The target is the heavy metal-associated domain-containing protein of Xanthocytophaga flavus: MYIRSVLLVAVLSTVVAKGQQLNLMEIGIDGLTCSLCSRSVEMSLRKLDFVQTVYMDLEKTQGRIYFKPELDPQPDKIAQAVKNAGYSVRFLTAVFRLTAGSSKGKCFSIGKNTFQILPFRPDLTWSARHAAKENRSVVQANPVGLDEQAFRFIGKQYLTKTEYTRYRKTILEPTPDSCKGSSVYKITPIDPQ

The starting binder is a nanobody: EVQLVESGGGLVQPGGSLRLSCTTSTSISSLLAVGWYRQAPGKQRELVASIYSDGSTNYADSMKGRFTISRDNARNTVFLEMNNLTTEDTAVYYCNAYYSGEYYRIYRYWGQGTQVTVSS

Backbone model:
Amino acid sequence: MYIRSVLLVAVLSTVVAKGQQLNLMEIGIDGLTCSLCSRSVEMSLRKLDFVQTVYMDLEKTQGRIYFKPELDPQPDKIAQAVKNAGYSVRFLTAVFRLTAGSSKGKCFSIGKNTFQILPFRPDLTWSARHAAKENRSVVQANPVGLDEQAFRFIGKQYLTKTEYTRYRKTILEPTPDSCKGSSVYKITPIDPQ
Amino acid sequence: EVQLVESGGGLVQPGGSLRLSCTTSTSISSLLAVGWYRQAPGKQRELVASIYSDGSTNYADSMKGRFTISRDNARNTVFLEMNNLTTEDTAVYYCNAYYSGEYYRIYRYWGQGTQVTVSS
């Protein structure tokens, strides 16, 4: 009897072992008013070598982006692709799978990317986003899984001009030594309300 | 589960002062932020002041110089000192707290509110 229980535990242990992962991103786009506009942005995003699939939502004026395995997504290139198509980025968010016990680190890494978690500031996040009609994003995190969390990218290329002004001081602070890497992207957890 | 209990509201004349208290059911030092919001009739709930885990504070521009947020970690209490009150400060004042759980999940908690009425 206990031998069967030991085998079941061993199988479950090997199935659960997994590392941190970036599952998807969502990008909000200003000026997305027609299906041709939406297609233009979709095509620009699909040209990025790390992009697997793009789903555009014209009603929400946003896109959902899935990535090729083993390639490191580049958030700055996603924002640039929208800009190159002639539109402005309203927001960029990501859903990560995180390892158990992740709750206190200043950053985490996936591949060559380091994601630096900025101090939480509730007055700069969801109040403004809910007023802008994107509050129905899948990254609103009734968690897609038990070990998943949504974050918003913070930087000039991901924010409206008003938001950038409010975050500017935090954006310009030096990256902690423990978070330095070849590509550092600043993020904040999404406020569920 | 974080529970928040506000006290210290009431009726005050213009130019008067009040001190609001918010007692938390958990250690304040373990929270991302504790703050005060207010909602006047017919208006949206707005930030008044916040104190963050590192002790830094943030005030809405209209409250600077009149309101002071502070904390007493030993008593799990956050205070809002309100001075030079005007009728425009009449509102329900809510304590608010943010907690970071596993996977950086953000949990948001509200108190039941305390009424502040500034009337001549």
């Amino acid at each position: 009897m206990y031998i069967r229980s030991v085998l079941l535990v061993a199988v479950l242990s090997t199935v659960v072992a997994k590392g941190q992962q970036l599952n998807l991103m969502e990008i909000g786009i200003d000026g997305l008013t027609c299906s041709l506009c939406s297609r233009s942005v979709e095509m620009s995003l699909r040209k990025l070598d790390f992009v697997q699939t793009v789903y555009m939502d014209l009603e929400k004026t946003q896109g959902r982006i899935y990535f090729k395995p083993e390639l490191d997504p580049q958030p700055d290139k996603i924002a640039q692709a929208v800009k190159n198509a002639g539109y402005s980025v309203r927001f960029l968010t990501a859903v990560f799978r995180l390892t158990a016990g992740s709750s206190k680190g200043k950053c985490f890494s996936i591949g060559k990317n380091t994601f630096q978690i900025l101090p939480f500031r509730p007055d700069l996040t969801w109040s403004a986003r809910h007023a802008a009609k994107e509050n129905r994003s899948v990254v609103q995190a009734n968690p897609v899984g038990l070990d998943e969390q949504a974050f918003r990218f913070i930087g000039k290329q991901y924010l409206t001009k008003t938001e950038y002004t409010r975050y500017r001081k935090t954006i310009l602070e030096p990256t902690p030594d423990s978070c330095k890497g070849s590509s550092v992207y600043k993020i904040t957890p999404i406020d569920p309300q | 589960e974080v529970q928040l209990v506000e006290s210290g509201g009431g009726l005050v004349q213009p130019g008067g002062s009040l001190r609001l208290s918010c007692t938390t059911s958990t250690s304040i030092s373990s929270l991302l932020a504790v703050g005060w919001y207010r909602q006047a009739p017919g208006k949206q709930r707005e930030l008044v002041a916040s104190i963050y885990s590192d002790g830094s504070t943030n005030y809405a521009d209209s409250m600077k110089g009149r309101f002071t947020i502070s904390r007493d970690n030993a008593r799990n209490t956050v205070f809002l000192e309100m001075n030079n009150l005007t009728t425009e400060d009449t509102a329900v004042y809510y304590c608010n707290a943010y907690y970071s759980g596993e996977y950086y999940r953000i949990y948001r908690y509200w108190g039941q509110g305390t009424q502040v009425t500034v009337s001549s």

The site includes target Phe120, Arg121, Pro122 and Asp123, which meet binder Leu32 in CDR1, Tyr52 and Asn58 in CDR2, and Tyr98 and Ile106 in CDR3. CDR3 also reaches a hydrophobic patch around target Leu98, Ile117 and Phe151, the target loop from Gly145 to Glu148, and target Asp191. Numbering is sequential along each chain and follows no antibody scheme. All structures and outcomes here are computed, with nothing measured in a laboratory. Each round alters the working design, meaning the best design so far.

## Round 1: I106V

I106V would impair recognition of the target. True?

Not true; predicted recognition stays steady. Valine is a methylene shorter than isoleucine but still rests against target Phe120 and Pro189, so either branched hydrophobic side chain seems to suit this CDR3 position. The working design keeps Ile106.

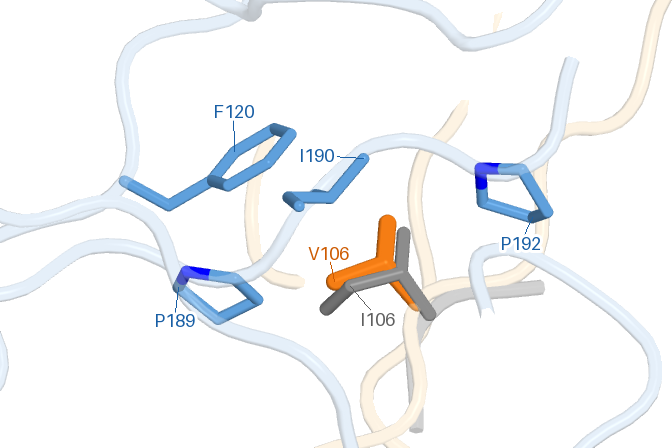
I106V near target Phe120 and Pro189, with the old side chain gray, the new one orange and target residues blue. Each close-up shows one of several predicted models, with close polar atoms joined by dashes; the text goes by what most predictions agree on, which may be fewer bonds.

## Round 2: L32V, Y98Q, R105Y

Is combining L32V, Y98Q and R105Y neutral as far as binding goes?

No, it is predicted to be highly detrimental. In the working design, binder Leu32 and Tyr98 lie against target Phe120, while binder Arg105 hydrogen-bonds to the backbone of target Gly145, Leu146 and Glu148. The variant cannot be placed reliably, so its contacts are unknown and no single substitution can be blamed.

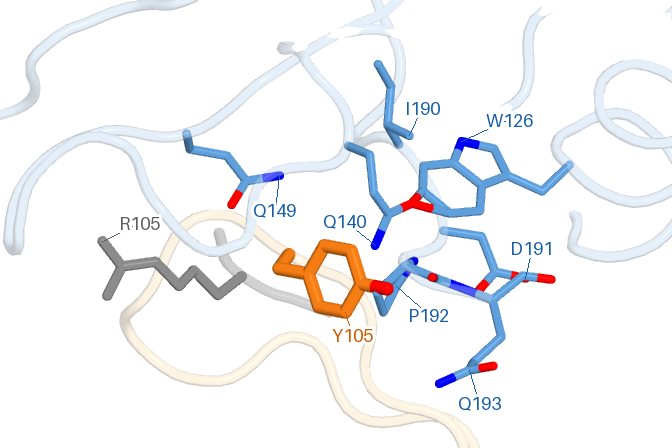
R105Y, with the variant laid onto the earlier pose, near target Trp126, Gln149 and Asp191.

## Round 3: Y98L, Y103K

True or false: the variant with Y98L and Y103K would outperform the working design.

False, it is expected to underperform badly, and no dependable binding geometry emerges. Binder Tyr98 covers target Phe120 and Pro122, and binder Tyr103 lies along target Leu98, Thr99, Ala100, Leu146 and Asp147. Exchanging both CDR3 rings, one for a charged chain, probably sacrifices too much packing.

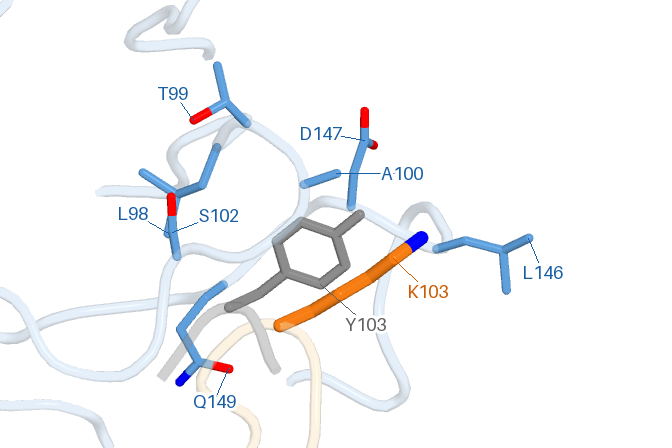
Y103K, with the variant laid onto the earlier pose, near target Leu98, Ala100 and Asp147.

## Round 4: L32Y, Y103E, Y104R

Together, L32Y, Y103E and Y104R would impair recognition. True?

True, modelled recognition is severely impaired, leaving the binder's placement uncertain. Binder Tyr104 ordinarily nestles among target Leu98, Phe108, Ile117 and Phe151 and hydrogen-bonds to the backbone of target Gly105. Charged side chains are costly to bury in such greasy surroundings, which may explain the result, although the added bulk at binder position 32 could also contribute.

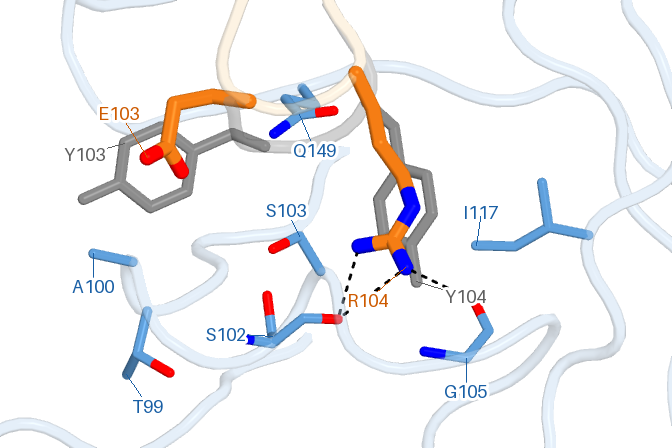
Y104R and Y103E beside target Ala100, Ser103, Gly105 and Ile117.

## Round 5: L32F, Y52A, S56N

Do L32F, Y52A and S56N add up to a neutral change?

No, the predicted effect is detrimental. Binder Phe32 keeps target Phe120 and reaches Pro189, but Ala52 in CDR2 gives up the tyrosine's packing against target Arg121 and Pro122. Binder Asn56, like the serine before it, only grazes the target. The binder shifts, and its Tyr103 and Tyr104 lose contact with target Leu146 and Gly105, respectively. The cost may therefore be spread across the interface.

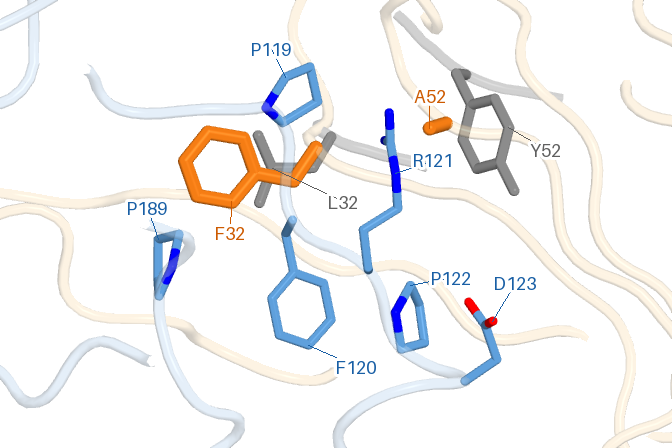
Y52A and L32F beside target Phe120, Arg121, Pro122 and Pro189.

## Round 6: Y59W

True or false: Y59W would bind better than the working design.

False, the two roughly tie in the prediction. Tyr59 in CDR2 makes no consistent contact, and tryptophan merely brushes target Arg166. A larger ring apparently offers little this far from the surface, and Tyr59 stays.

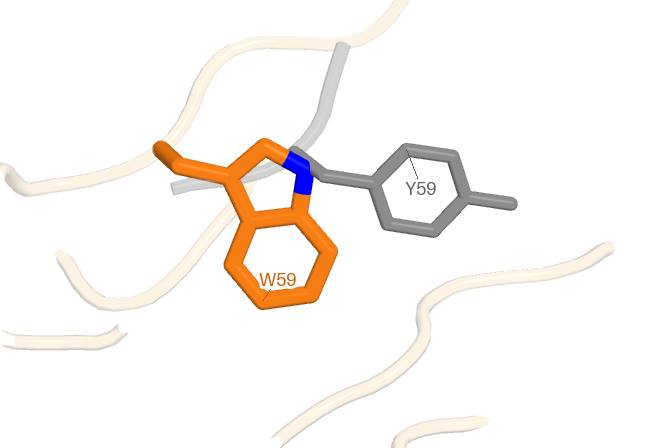
Y59W, with no target residue close enough to be drawn.

## Round 7: L32I, Y103D, Y104F

The combination of L32I, Y103D and Y104F would impair recognition. True?

True, recognition is predicted to suffer. Binder Ile32 still meets target Phe120, but binder Asp103 loses the tyrosine's broad packing. Binder Phe104 retains target Ser103 and Ile117 while losing the rest of its patch and the hydrogen bond to target Gly105. The pose shifts, and gains such as a hydrogen bond from binder Tyr52 to target Arg121 do not compensate. The CDR3 losses are the likely cause, though neither is isolated.

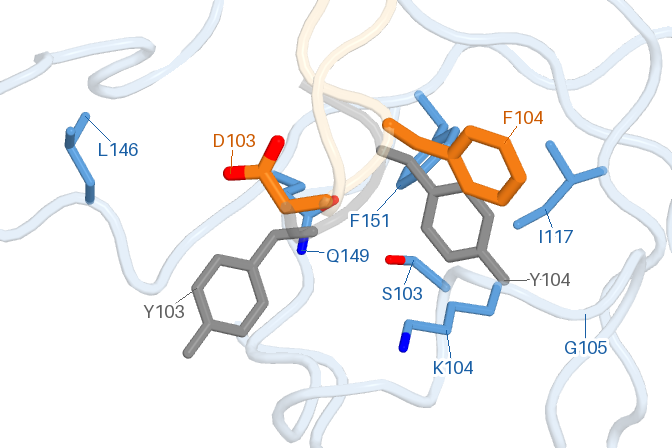
Y104F and Y103D beside target Ser103, Ile117, Gln149 and Phe151.

## Round 8: R105Y

Is R105Y alone neutral for binding?

No, it is computed to be detrimental. Binder Arg105 hydrogen-bonds to the backbone of target Gly145, Leu146 and Glu148, whereas tyrosine only skims target Gln149. Arginine's guanidinium group can donate to several backbone carbonyls at once, which a single hydroxyl is unlikely to replace. Binder Arg108 also ends up near the like charge of target Arg129.

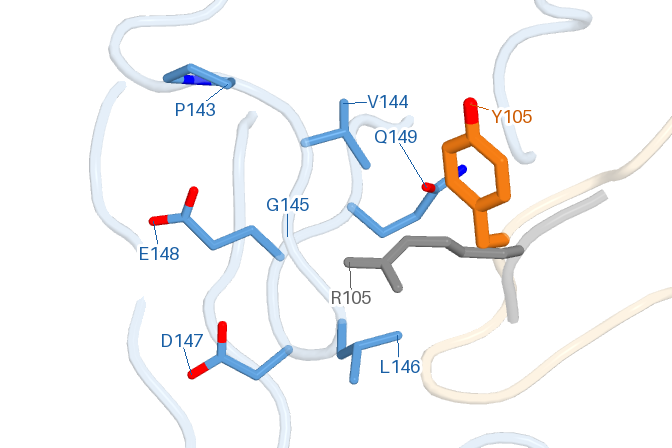
R105Y beside the target stretch from Pro143 to Gln149.

## Round 9: Y52K, S100T

True or false: Y52K with S100T would outperform the working design.

False, the pair is expected to fall far short and yields no trustworthy pose. Binder Tyr52 leans on target Arg121 and Pro122, so lysine there might be repelled by the arginine. Binder Ser100 hardly meets target Ser103, but threonine could still disturb the shape of CDR3.

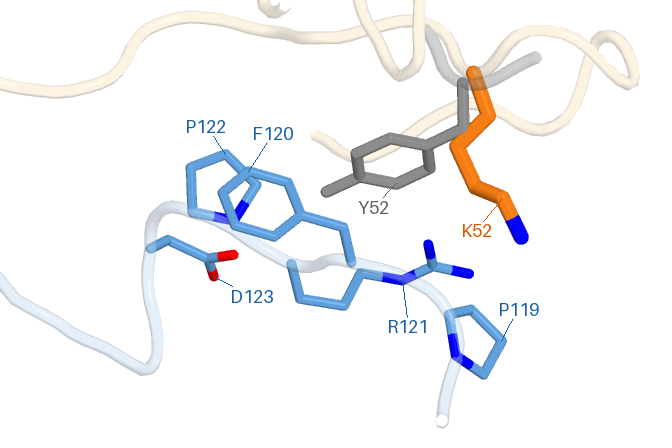
Y52K, with the variant laid onto the earlier pose, near target Arg121, Pro122 and Asp123.

## Round 10: Y104N, I106T

Y104N with I106T would impair recognition. True?

True, predicted recognition falls sharply, and the complex cannot be modelled with confidence. Binder Tyr104 occupies the patch around target Ile117 and Phe151, while binder Ile106 sits against target Phe120 and Pro189. Both replacements are smaller and more polar, so they probably cover these nonpolar surfaces poorly.

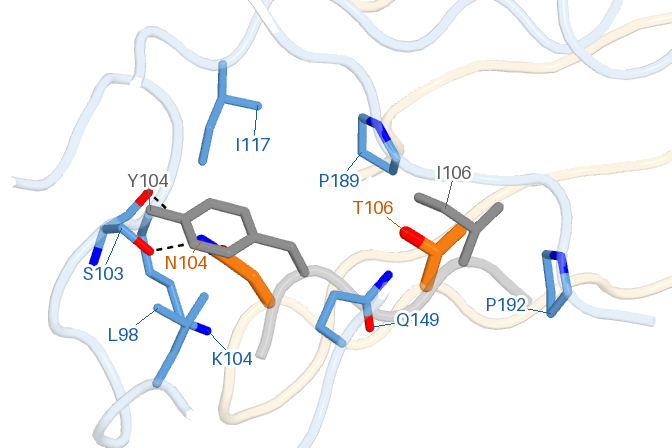
Y104N and I106T beside target Leu98, Ile117 and Pro189.

## Round 11: N58A

Is N58A a neutral change as far as binding goes?

No, it is predicted to be beneficial. Asn58 in CDR2 hydrogen-bonds to target Asp123, and alanine simply packs against that residue. Elsewhere, binder Tyr37 gains contact with target Trp126, binder Tyr52 hydrogen-bonds to target Arg121, and binder Tyr104 forms a backbone hydrogen bond with target Gln149. A hydrogen bond that competes with water can be worth little, and the smaller side chain may let the surfaces settle together. N58A enters the working design.

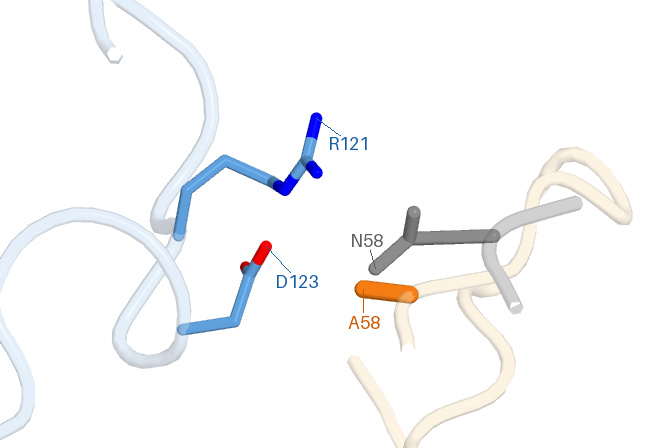
N58A beside target Arg121 and Asp123.

## Round 12: Y98N

True or false: Y98N would outperform the working design.

False, its predicted binding is far poorer, with no reliable placement. Binder Tyr98 now contacts target Phe120, Pro122 and Asp191 and hydrogen-bonds to that aspartate. Asparagine can form hydrogen bonds too, but presumably lacks the reach and flat surface to span these residues. Here the loss traces to a single substitution.

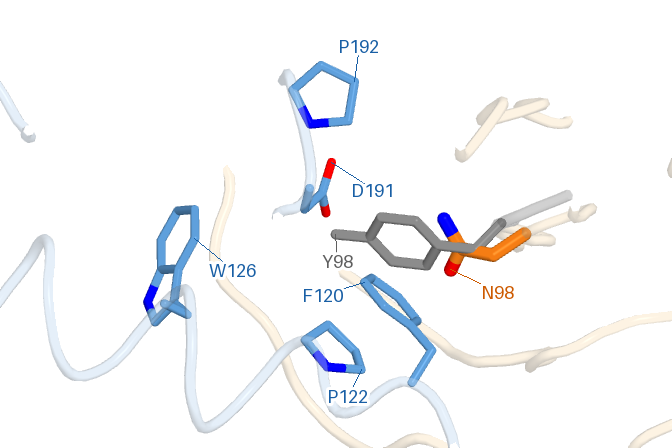
Y98N beside target Phe120, Pro122 and Asp191.

## Round 13: Y52T, Y103V

Y52T with Y103V would impair recognition. True?

Not true; recognition is predicted to improve. Binder Thr52 keeps target Pro122 but surrenders hydrogen bonds to target Arg121 and Asp123. Binder Val103 holds target Leu98, Thr99 and Ala100, trading Leu146 and Asp147 for Gln149. The pose shifts, bringing binder Ala33 onto target Phe120 and Pro122, and binder Ser50 onto that same proline.

This closer packing seems to outweigh the losses, which include the hydrogen bonds from binder Tyr98 to target Asp191 and from binder Tyr104 to target Gln149. Both substitutions are carried forward, with their separate contributions unknown.

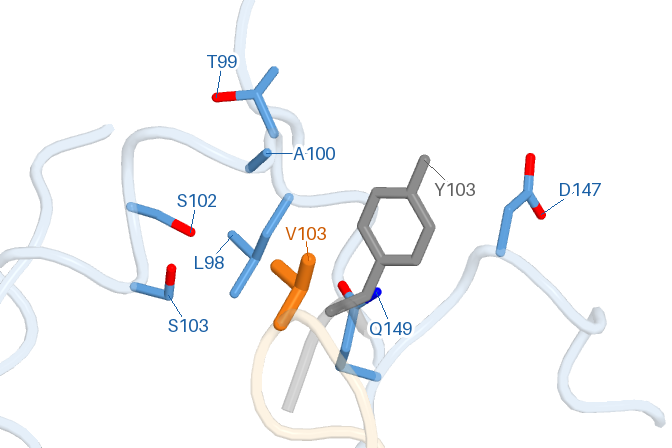
Y103V beside target Leu98, Thr99, Ala100 and Gln149.

## Round 14: Y98N, V103I

Is pairing Y98N with V103I neutral?

No, the modelled effect is detrimental. Binder Asn98 retains target Phe120 but loses Pro122, Thr125 and Asp191. Binder Ile103 keeps target Leu98 and picks up Asp147 at the expense of Thr99, Ala100 and Gln149. Round 12 makes Y98N the likelier cause, though the effect of V103I is unresolved. Neither is kept.

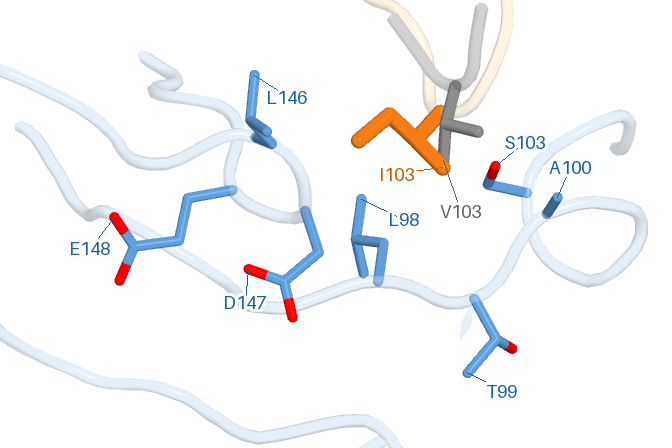
V103I beside target Leu98, Ala100 and Asp147.

## Round 15: I106V

True or false: I106V would outperform the current working design.

False, the prediction is again about even. Either side chain contacts target Phe120, Pro189, Ile190 and Asp191. Binder Arg105 loses its hydrogen bond to the backbone of target Leu146 without an evident net cost. The working design is unchanged.

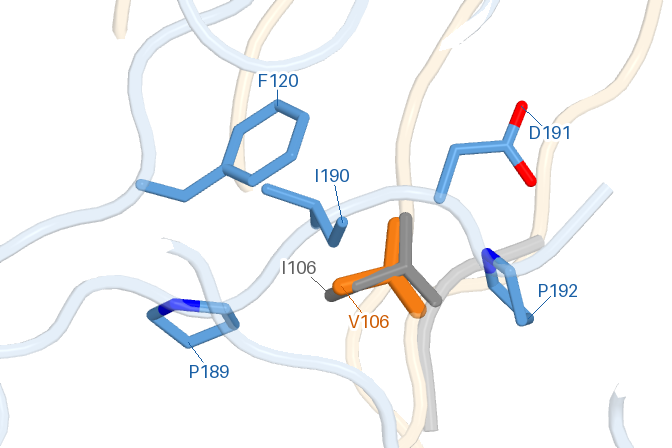
I106V beside target Phe120, Pro189, Ile190 and Asp191.

## Round 16: S56D, Y99R, I106V

Together, S56D, Y99R and I106V would impair recognition. True?

Not true; computed recognition improves. Where Ser56 in CDR2 scarcely reaches target Arg121, aspartate lies against it and forms a salt bridge. Binder position 99 has no consistent target contact before or after, and binder Val106 preserves the isoleucine's contacts. The charge pair is the most plausible explanation, particularly as I106V alone is neutral, but an indirect effect of Y99R cannot be excluded. All three join the working design.

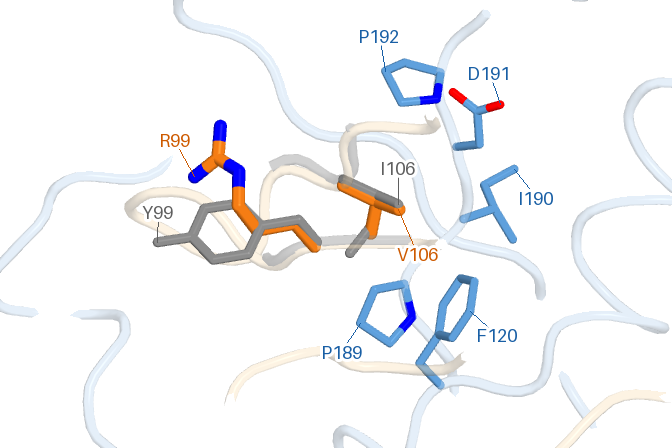
I106V and Y99R, shown with target Phe120, Pro189 and Asp191.

## Round 17: L32S, D54S

Are L32S and D54S together neutral for binding?

No, they are predicted to be strongly detrimental. Serine at binder position 32 keeps only a glancing contact with target Phe120, and serine at binder position 54 loses the aspartate's salt bridge to target Arg121. Binder Tyr98 also loses target Thr125, and binder Val106 loses target Ile190 and Asp191. Hydrophobic cover and charge pairing disappear together, so either or both may be responsible. Neither substitution is kept.

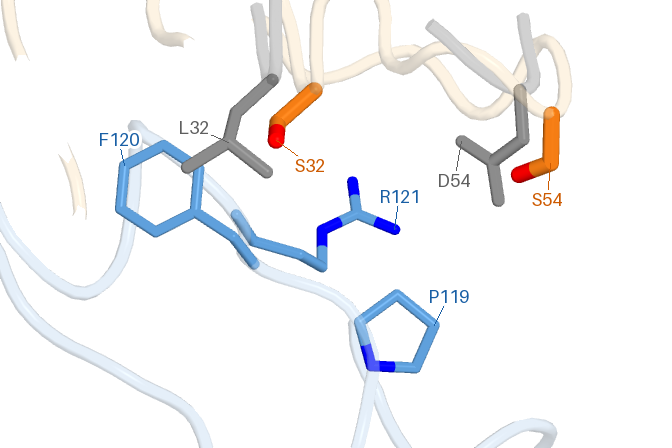
L32S and D54S beside target Pro119, Phe120 and Arg121.

## The resulting design

The best design overall carries Y52T, S56D, N58A, Y99R, Y103V and I106V. It has a confidently modelled interface and is predicted to bind far better than the start.

Its sequence is: EVQLVESGGGLVQPGGSLRLSCTTSTSISSLLAVGWYRQAPGKQRELVASITSDGDTAYADSMKGRFTISRDNARNTVFLEMNNLTTEDTAVYYCNAYRSGEVYRVYRYWGQGTQVTVSS

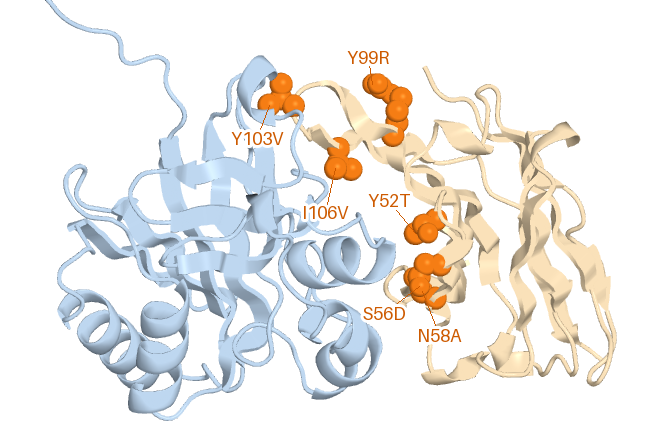
The whole final complex, with the target pale blue, the binder pale orange and side chains that differ from the start as orange spheres.

## What this target wants

The predictions favor close, largely nonpolar cover over target Phe120 and Pro122. Binder Tyr98 is central to it, supported by Leu32, Ala33 and either isoleucine or valine at 106. They also favor arginine at binder position 105, hydrogen-bonding to the backbone of the target's Gly145 to Glu148 loop. Binder Tyr104 appears well suited to the patch of target Leu98, Ile117 and Phe151, although it, like Leu32, is only ever replaced alongside other residues.

Small side chains are favored elsewhere on the binder: alanine at 58, and threonine at 52 together with valine at 103. Aspartates at binder positions 54 and 56 complement target Arg121 in the model.

The clearest substitutions to avoid are Y98N and R105Y, each predicted to weaken binding alone. With less certainty, because they come in combinations, the predictions also argue against charge at binder positions 103 and 104, lysine at 52, and small polar side chains at 32, 104 and 106.